# Editing a minibinder against an HTH arsR-type protein

The target was an HTH arsR-type domain-containing protein from Enterobacterales.

Target sequence: MHDLSDEFQRANEAQFFLKSISNPSRLLILCALMKTPGLSNSEIATLCGLSVSSTSQYLVKMIDIGILERKKTGKEAHYSIKDERVIEVLTILKKIF

Starting binder sequence: SKYVKYILLAAEILYLYYSSKGNLDPSEEEVEELANKTLKETLKEFGKGMSEEEIEEKAEELNKDTVELFKEFAKIMKEAEEEDN

Structure prediction before any mutation:
């Protein structure tokens, strides 16, 4: 039997999660990173057809909310998906398309 | 519970799909069909050791809850957009 507070917590987390990744440009970036983890900003911008400036803004936001992680190896920062829920969602979403 | 996770995941996927199409008010029949397909793929990917027969049976069992949860997501997110206007 579900505790009512548990249901509210799940609903809030789901809403926040959906709001975080429902943006089309964010989804493009996430798809690119799922296919190839560890891309740089410029590589992501090229693959997604976005400006470097726009790509940077999306990346900063997604790191800030915990969806992506950034690692610097050498002179460039490289990005990968941190939140496993994103990988799970995108895996199924791609199979449906 | 294990199956609550699959309902949640499938409903999230339905929301992302319809949101990307700009249609958060699809027909009941459309949603039920996509929910069935989505649940089958979710169970196939994450439901360890399930036969095709078990997957089909479970997807049918979970369909109504998945569709209802998608409708709740769509309702809540639509109301949030209206507040911004």
């Amino acid at each position: 039997m579900h505790d009512l507070s548990d249901e509210f917590q799940r609903a809030n987390e789901a809403q926040f999660f959906l709001k975080s990744i429902s943006n089309p440009s964010r989804l493009l970036i996430l798809c690119a990173l799922m296919k190839t983890p560890g891309l740089s900003n410029s590589e992501i911008a090229t693959l997604c057809g976005l400006s470097v400036s726009s790509t940077s803004q999306y990346l900063v936001k997604m790191i800030d909310i915990g969806i992506l992680e950034r690692k610097k190896t050498g002179k460039e920062a490289h990005y990968s998906i941190k939140d496993e829920r994103v990988i799970e969602v995108l895996t199924i979403l791609k199979k449906i398309f | 519970s294990k199956y609550v996770k699959y309902i949640l995941l499938a409903a999230e996927i339905l929301y992302l799909y319809y949101s990307s199409k700009g249609n958060l008010d699809p027909s009941e029949e459309e949603v039920e069909e996509l929910a069935n397909k989505t649940l089958k793929e979710t169970l196939k990917e994450f439901g360890k050791g399930m036969s095709e027969e078990e997957i089909e049976e479970k997807a049918e069992e979970l369909n109504k809850d998945t569709v209802e949860l998608f409708k709740e997501f769509a309702k809540i997110m639509k109301e949030a957009e209206e507040e911004d206007n």

All structures and binding outcomes here were computed, and none was measured.

## Round 1: F46E

F46, in the binder's second helix, rested against target E88 and I92. My guess from the prediction is that F46E weakened binding. The variant could not be placed reliably on the target. Glutamate probably gave up hydrophobic cover for I92 while bringing a negative charge close to E88. The starting binder remained the best design so far.

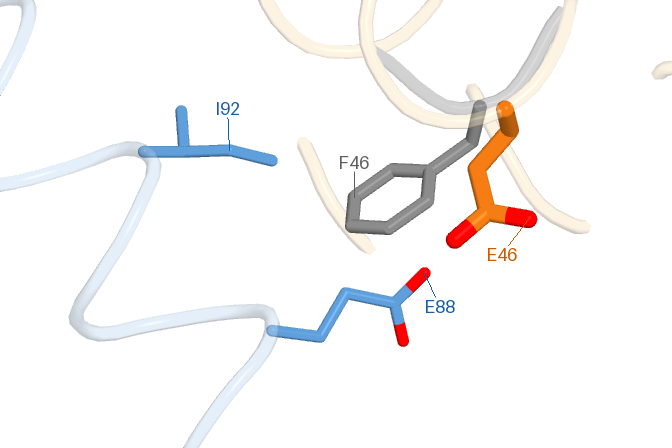
F46E beside target E88 and I92, with the old side chain in gray, the new one in orange and target residues in blue. Here and below, any dashes link polar atoms that lie close in one sampled model; the text follows the consensus of the predictions, so the two can differ.

## Round 2: V4S

Binder V4, early in helix 1, only grazed target R10. Binding-wise, the V4S variant was predicted to be improved, and it became the best design so far. Serine made the same marginal contact, so the interface offered no clear explanation. A small polar residue may simply have suited this peripheral site.

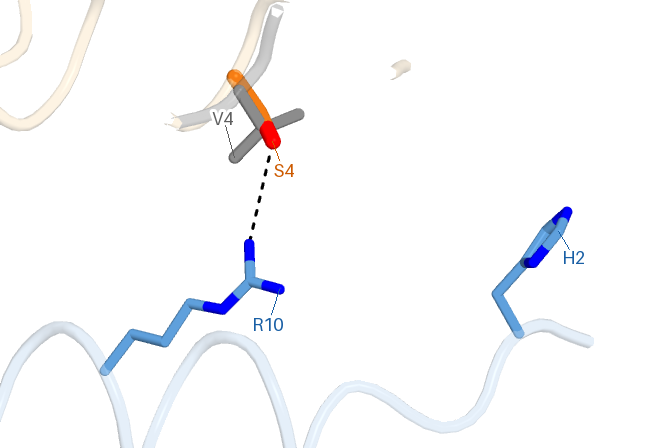
V4S with target H2 and R10.

## Round 3: L16F

Binder L16, in helix 1, nestled against target L18, I21 and S22. With L16F, the modelled association with the target seemed to deteriorate sharply, and leucine stayed. The phenylalanine met target L27 and L93 instead of the original partners. That shift suggested the rigid ring could not fit the space leucine had filled.

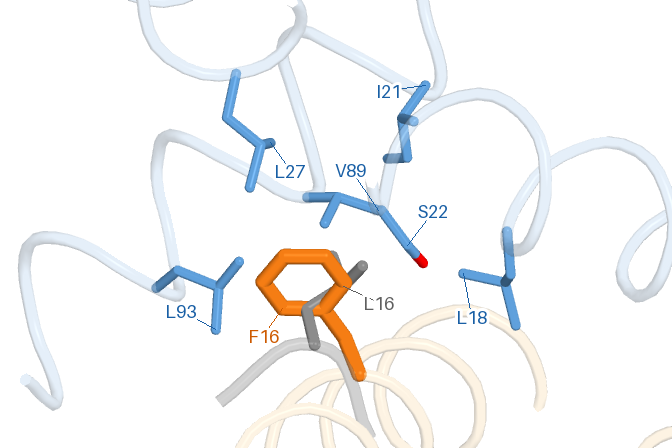
L16F among target L18, I21, S22, L27 and L93.

## Round 4: L8V/Y17L/T38F/I76Y

These edits spanned all three binder helices. L8 had brushed target A14, Y17 had leaned on F97, T38 had skimmed I92 and I96, and I76 had lain against Q15. Predicted binding was greatly diminished by the combination, which was dropped.

V8 had no stable partner, while L17, F38 and Y76 contacted target F97, I96 and Q15, respectively. Binder E45 gained packing against target K95, but binder K37 lost its contact with I96. The new aromatic rings may have crowded the interface, though no single edit could be blamed.

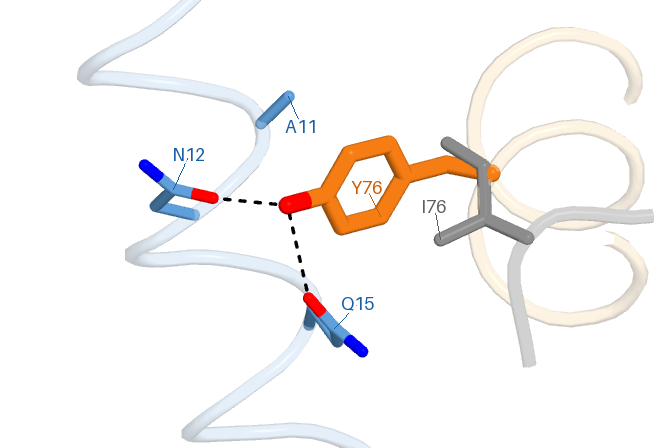
I76Y with target A11, N12 and Q15.

## Round 5: K37V

Binder K37, in helix 2, lay against target I96. Going by the model, my guess is that K37V left binding about unchanged. Valine also contacted I96, which suggested that the hydrocarbon part of lysine mattered more here than its charge. The best design so far kept K37.

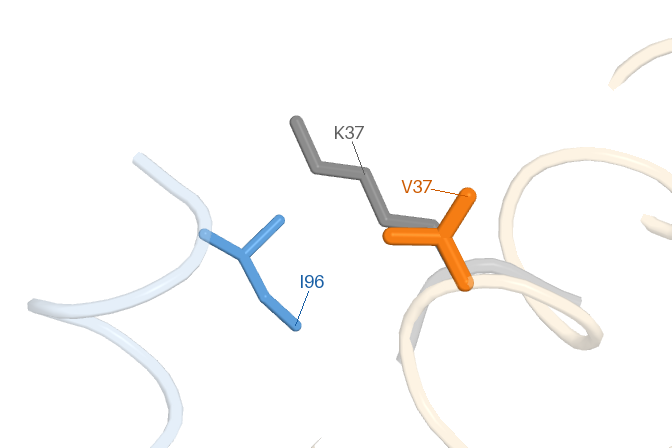
K37V next to target I96.

## Round 6: F73K

Binder F73, in helix 3, covered target A14 and L18. In predicted binding, the F73K variant was severely impaired, and it was discarded. No dependable bound arrangement emerged. Alanine and leucine side chains offer nothing to compensate a buried charge, so lysine was probably a poor substitute for a broad nonpolar ring.

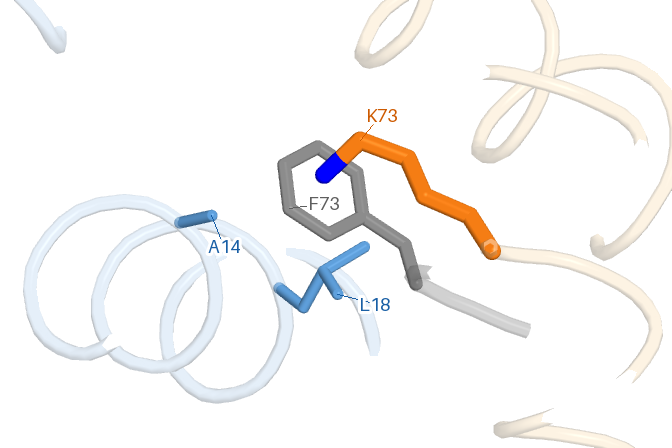
F73K with target A14 and L18.

## Round 7: T42L

Binder T42, in helix 2, made only glancing contact with target I92. With T42L, the computed association seemed to deteriorate, so threonine stayed. Both L42 and binder E41 now pressed on I92, but binder L9 lost its contact with target V89. The longer side chain may have gained local packing at the cost of how helix 1 was seated.

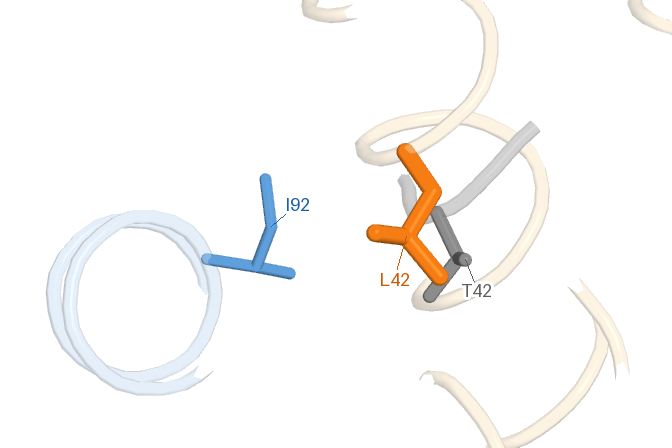
T42L beside target I92.

## Round 8: K5M/L16V/Y17R/F46R

Binder K5 had formed a salt bridge with target E88. L16 had contacted target L18, I21 and S22, Y17 had met F97, and F46 had covered E88 and I92. Modelled binding was heavily diminished by these edits, and none was kept.

The position of the variant on the target was too uncertain to assign contacts. Shortening a leucine and replacing two aromatic residues with arginines plausibly stripped away much of the hydrophobic face, but the individual effects could not be separated.

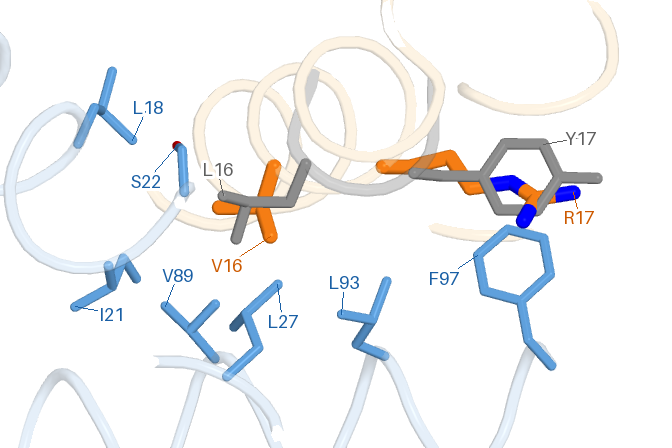
L16V and Y17R with target residues including L18, I21, S22 and F97.

## Round 9: L9S

Binder L9, in helix 1, sat against target E88 and V89. My reading of the prediction is that L9S weakened binding, and leucine was retained. Serine found no lasting contact. The salt bridge from binder K5 to E88 also disappeared, as did the contact between binder E45 and target T91. Leucine's bulk probably helped to steady the surrounding interface.

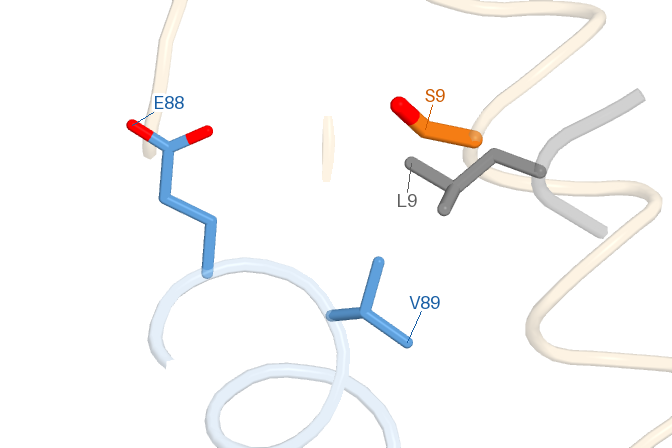
L9S with target E88 and V89.

## Round 10: E41W

Binder E41, in helix 2, lay along target K95 and I96. Binding-wise, the E41W variant was predicted to be badly impaired, and it was set aside. Tryptophan kept the K95 contact but lost I96. The indole may have been too bulky for the site, and the edit also removed a negative charge near the target lysine.

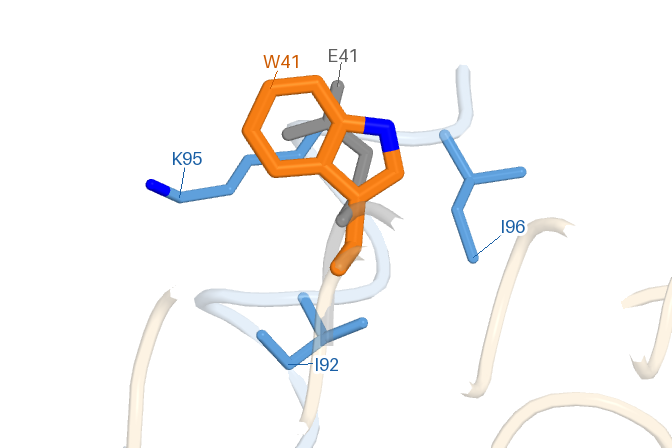
E41W with target I92, K95 and I96.

## Round 11: L9S/I13A/F46E/D84E

Binder L9 had touched target E88 and V89, I13 had fitted against V89, I92 and L93, and F46 had met E88 and I92. D84, in the binder's tail, had formed a salt bridge with target K19. With these edits, the predicted association seemed to deteriorate drastically, and the set was rejected.

The model could not settle on a trustworthy complex. L9S and F46E had each been unfavorable alone, so lost hydrophobic packing was a likely cause. What I13A and D84E contributed was unresolved.

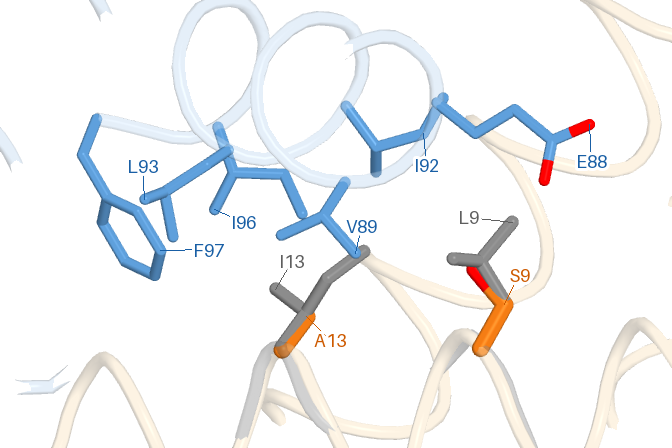
I13A and L9S laid onto the earlier design's pose, with target residues including E88, V89, I92 and L93.

## Round 12: S19M

Binder S19, late in helix 1, had no consistent partner on the target. Predicted binding was enhanced by S19M, which joined V4S in the best design so far. Methionine reached target S22, N23 and P24, although binder K5 lost its salt bridge with target E88. The long, flexible side chain probably added enough packing at the edge of the site to outweigh that loss.

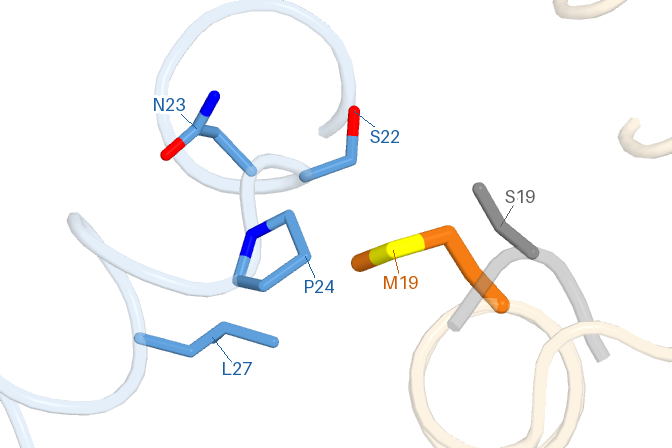
S19M with target S22, N23, P24 and L27.

## Round 13: I13V

Binder I13, midway along helix 1, contacted target V89, I92 and L93. My guess, based on the model, is that I13V strengthened binding, and the edit was carried forward. Valine kept those partners and added target I96. Trimming a carbon while keeping a branched hydrophobic side chain may have let the helix settle more snugly.

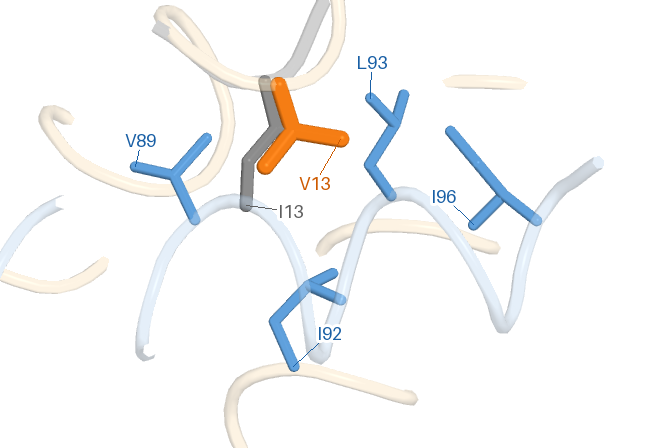
I13V among target V89, I92, L93 and I96.

## Round 14: E12A

Binder E12, in helix 1, stretched across target F17 and L18. In terms of computed binding, the E12A variant was impaired, so it was not adopted. Alanine still touched L18 but no longer reached F17. Despite its charge, glutamate had apparently supplied useful packing through its length.

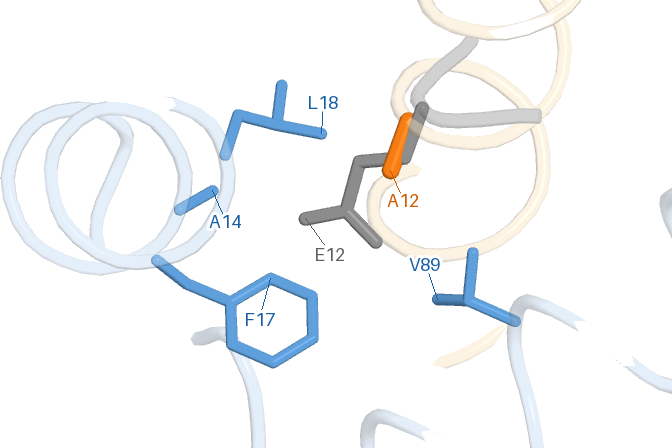
E12A with target A14, F17, L18 and V89.

## Round 15: L9K/K21R/E41S/F73K

Binder L9 had rested on target E88 and V89, K21 had just brushed F97, E41 had contacted K95, and F73 had covered A14 and L18. With this combination, the modelled association seemed to deteriorate steeply, leaving the best design so far as it was.

No reliable binding geometry was found. F73K had been very unfavorable alone and could have accounted for much of the drop. L9K put another charge into a packing position, though its share was unknown, as were those of K21R and E41S.

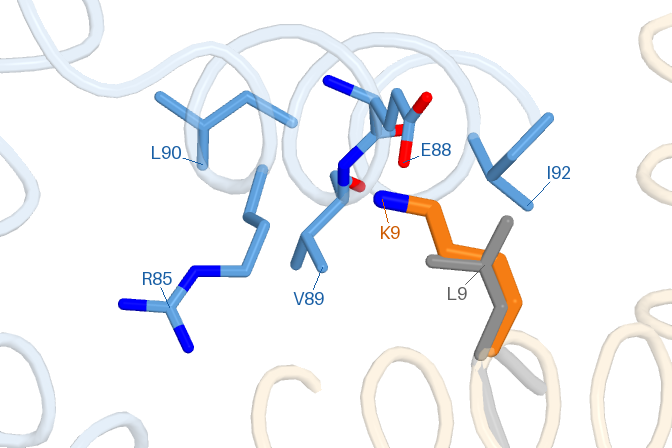
L9K laid onto the earlier design's pose, with target R85, E88, V89, L90 and I92.

## Round 16: E12Q/S20I/T42V/I76L

Binder E12 had contacted target F17 and L18, and I76 had met Q15, while S20 and T42 had only skimmed target F97 and I92, respectively. Predicted binding was enhanced by this set, and all four edits entered the best design so far.

Q12 hydrogen-bonded to the backbone of target A14 and kept L18, though not F17. I20 reached target L27 and F97, V42 and binder E41 lay against I92, and L76 retained Q15. Glutamine preserves glutamate's length but can donate a hydrogen bond, while valine is a nonpolar near match for threonine. Unlike T42L, this set did not cost binder L9 its contact with target V89. These features and the added packing of I20 could all have helped, but none was tested alone.

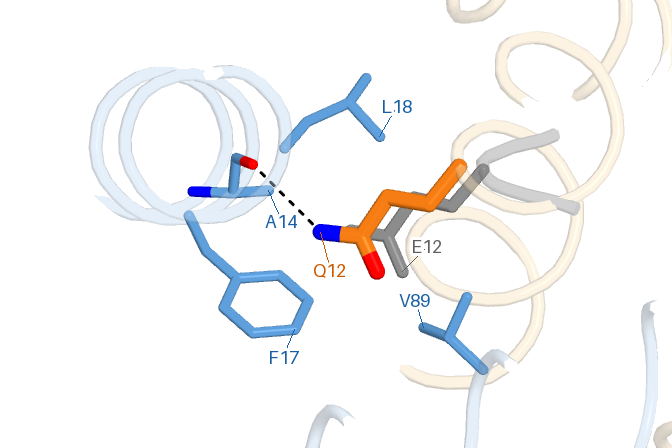
E12Q with target A14, F17, L18 and V89.

## Round 17: E45R

Binder E45, in helix 2, touched target I92 and formed a salt bridge with K95. From the prediction, my guess is that E45R left binding roughly unchanged, and glutamate stayed. Arginine lay against target T91 and I92 without the salt bridge, and binder F46 lost its I92 contact. Either the new packing offset those losses, or they counted for little.

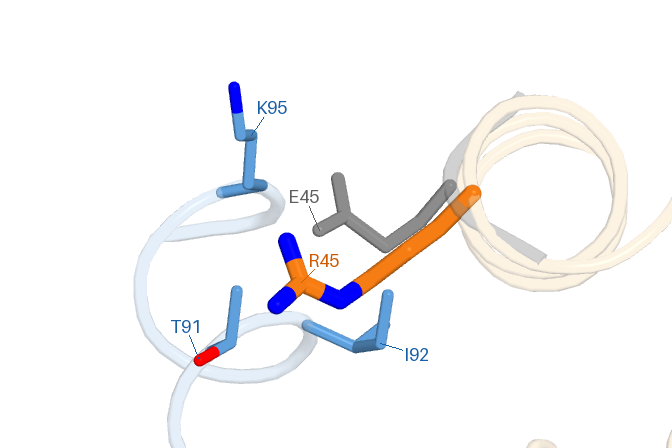
E45R with target T91, I92 and K95.

## Round 18: Y15F

Binder Y15, in helix 1, leaned on target L18. Binding-wise, the Y15F variant was modelled as impaired, so tyrosine was kept. Phenylalanine still contacted L18, but binder M77 in helix 3 lost target Q15 and L18. The hydroxyl may have helped to position that helix, though the contacts did not show how.

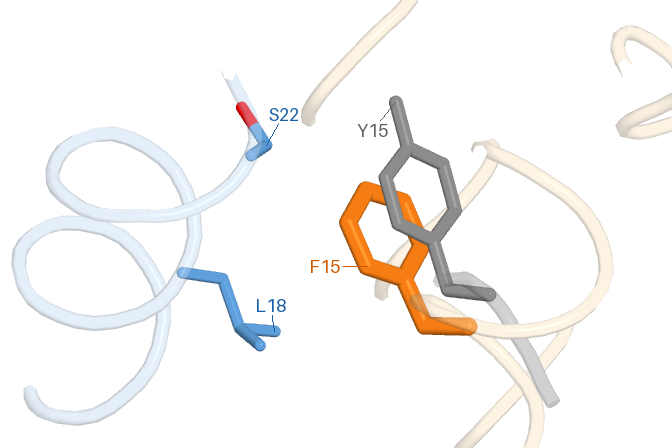
Y15F beside target L18 and S22.

## The final design

The overall best design carried V4S/E12Q/I13V/S19M/S20I/T42V/I76L. It was predicted to bind far better than the starting binder, and its interface was modelled with confidence.

Final binder sequence: SKYSKYILLAAQVLYLYYMIKGNLDPSEEEVEELANKTLKEVLKEFGKGMSEEEIEEKAEELNKDTVELFKEFAKLMKEAEEEDN

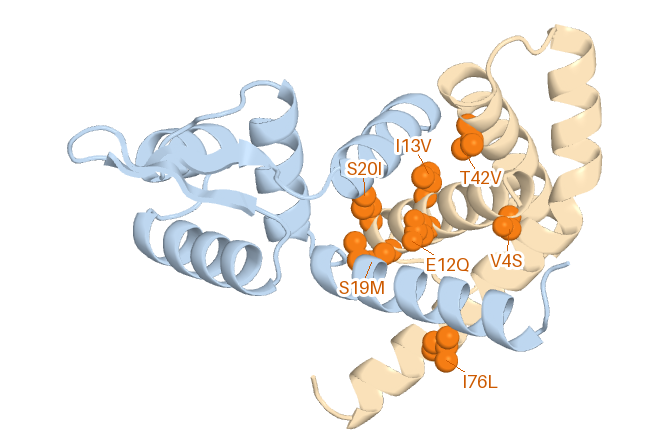
The whole final complex, with the target in pale blue, the binder in pale orange and side chains that differ from the start as orange spheres.

## What this target wants from a binder

The predictions favored a closely fitted hydrophobic face centered on binder helix 1. Aliphatic side chains suited its middle: L9 against target E88 and V89, V13 against V89, I92, L93 and I96, and L16 against L18, S22 and L93. Alongside them, position 12 favored the reach of glutamate or glutamine, and position 15 favored tyrosine over phenylalanine. M19 and I20 extended the face toward target S22, L27 and F97, although only methionine was tested alone.

The other helices supplied aromatic cover, with binder F46 on target E88 and I92 and binder F73 on target A14 and L18. Binder position 41 favored glutamate over tryptophan, and the best design had a compact valine at 42. Positions 37 and 45 each tolerated a change of charge, and the salt bridges to target E88 and K95 appeared expendable when other packing took their place.

The predictions argued against charged residues at binder positions 46 and 73, very small ones at 9 and 12, and extra bulk at 16, 41 and 42. Added size was most clearly favored at 19, where the original side chain had fallen short of the target, while the already well-packed position 13 did better with slightly less.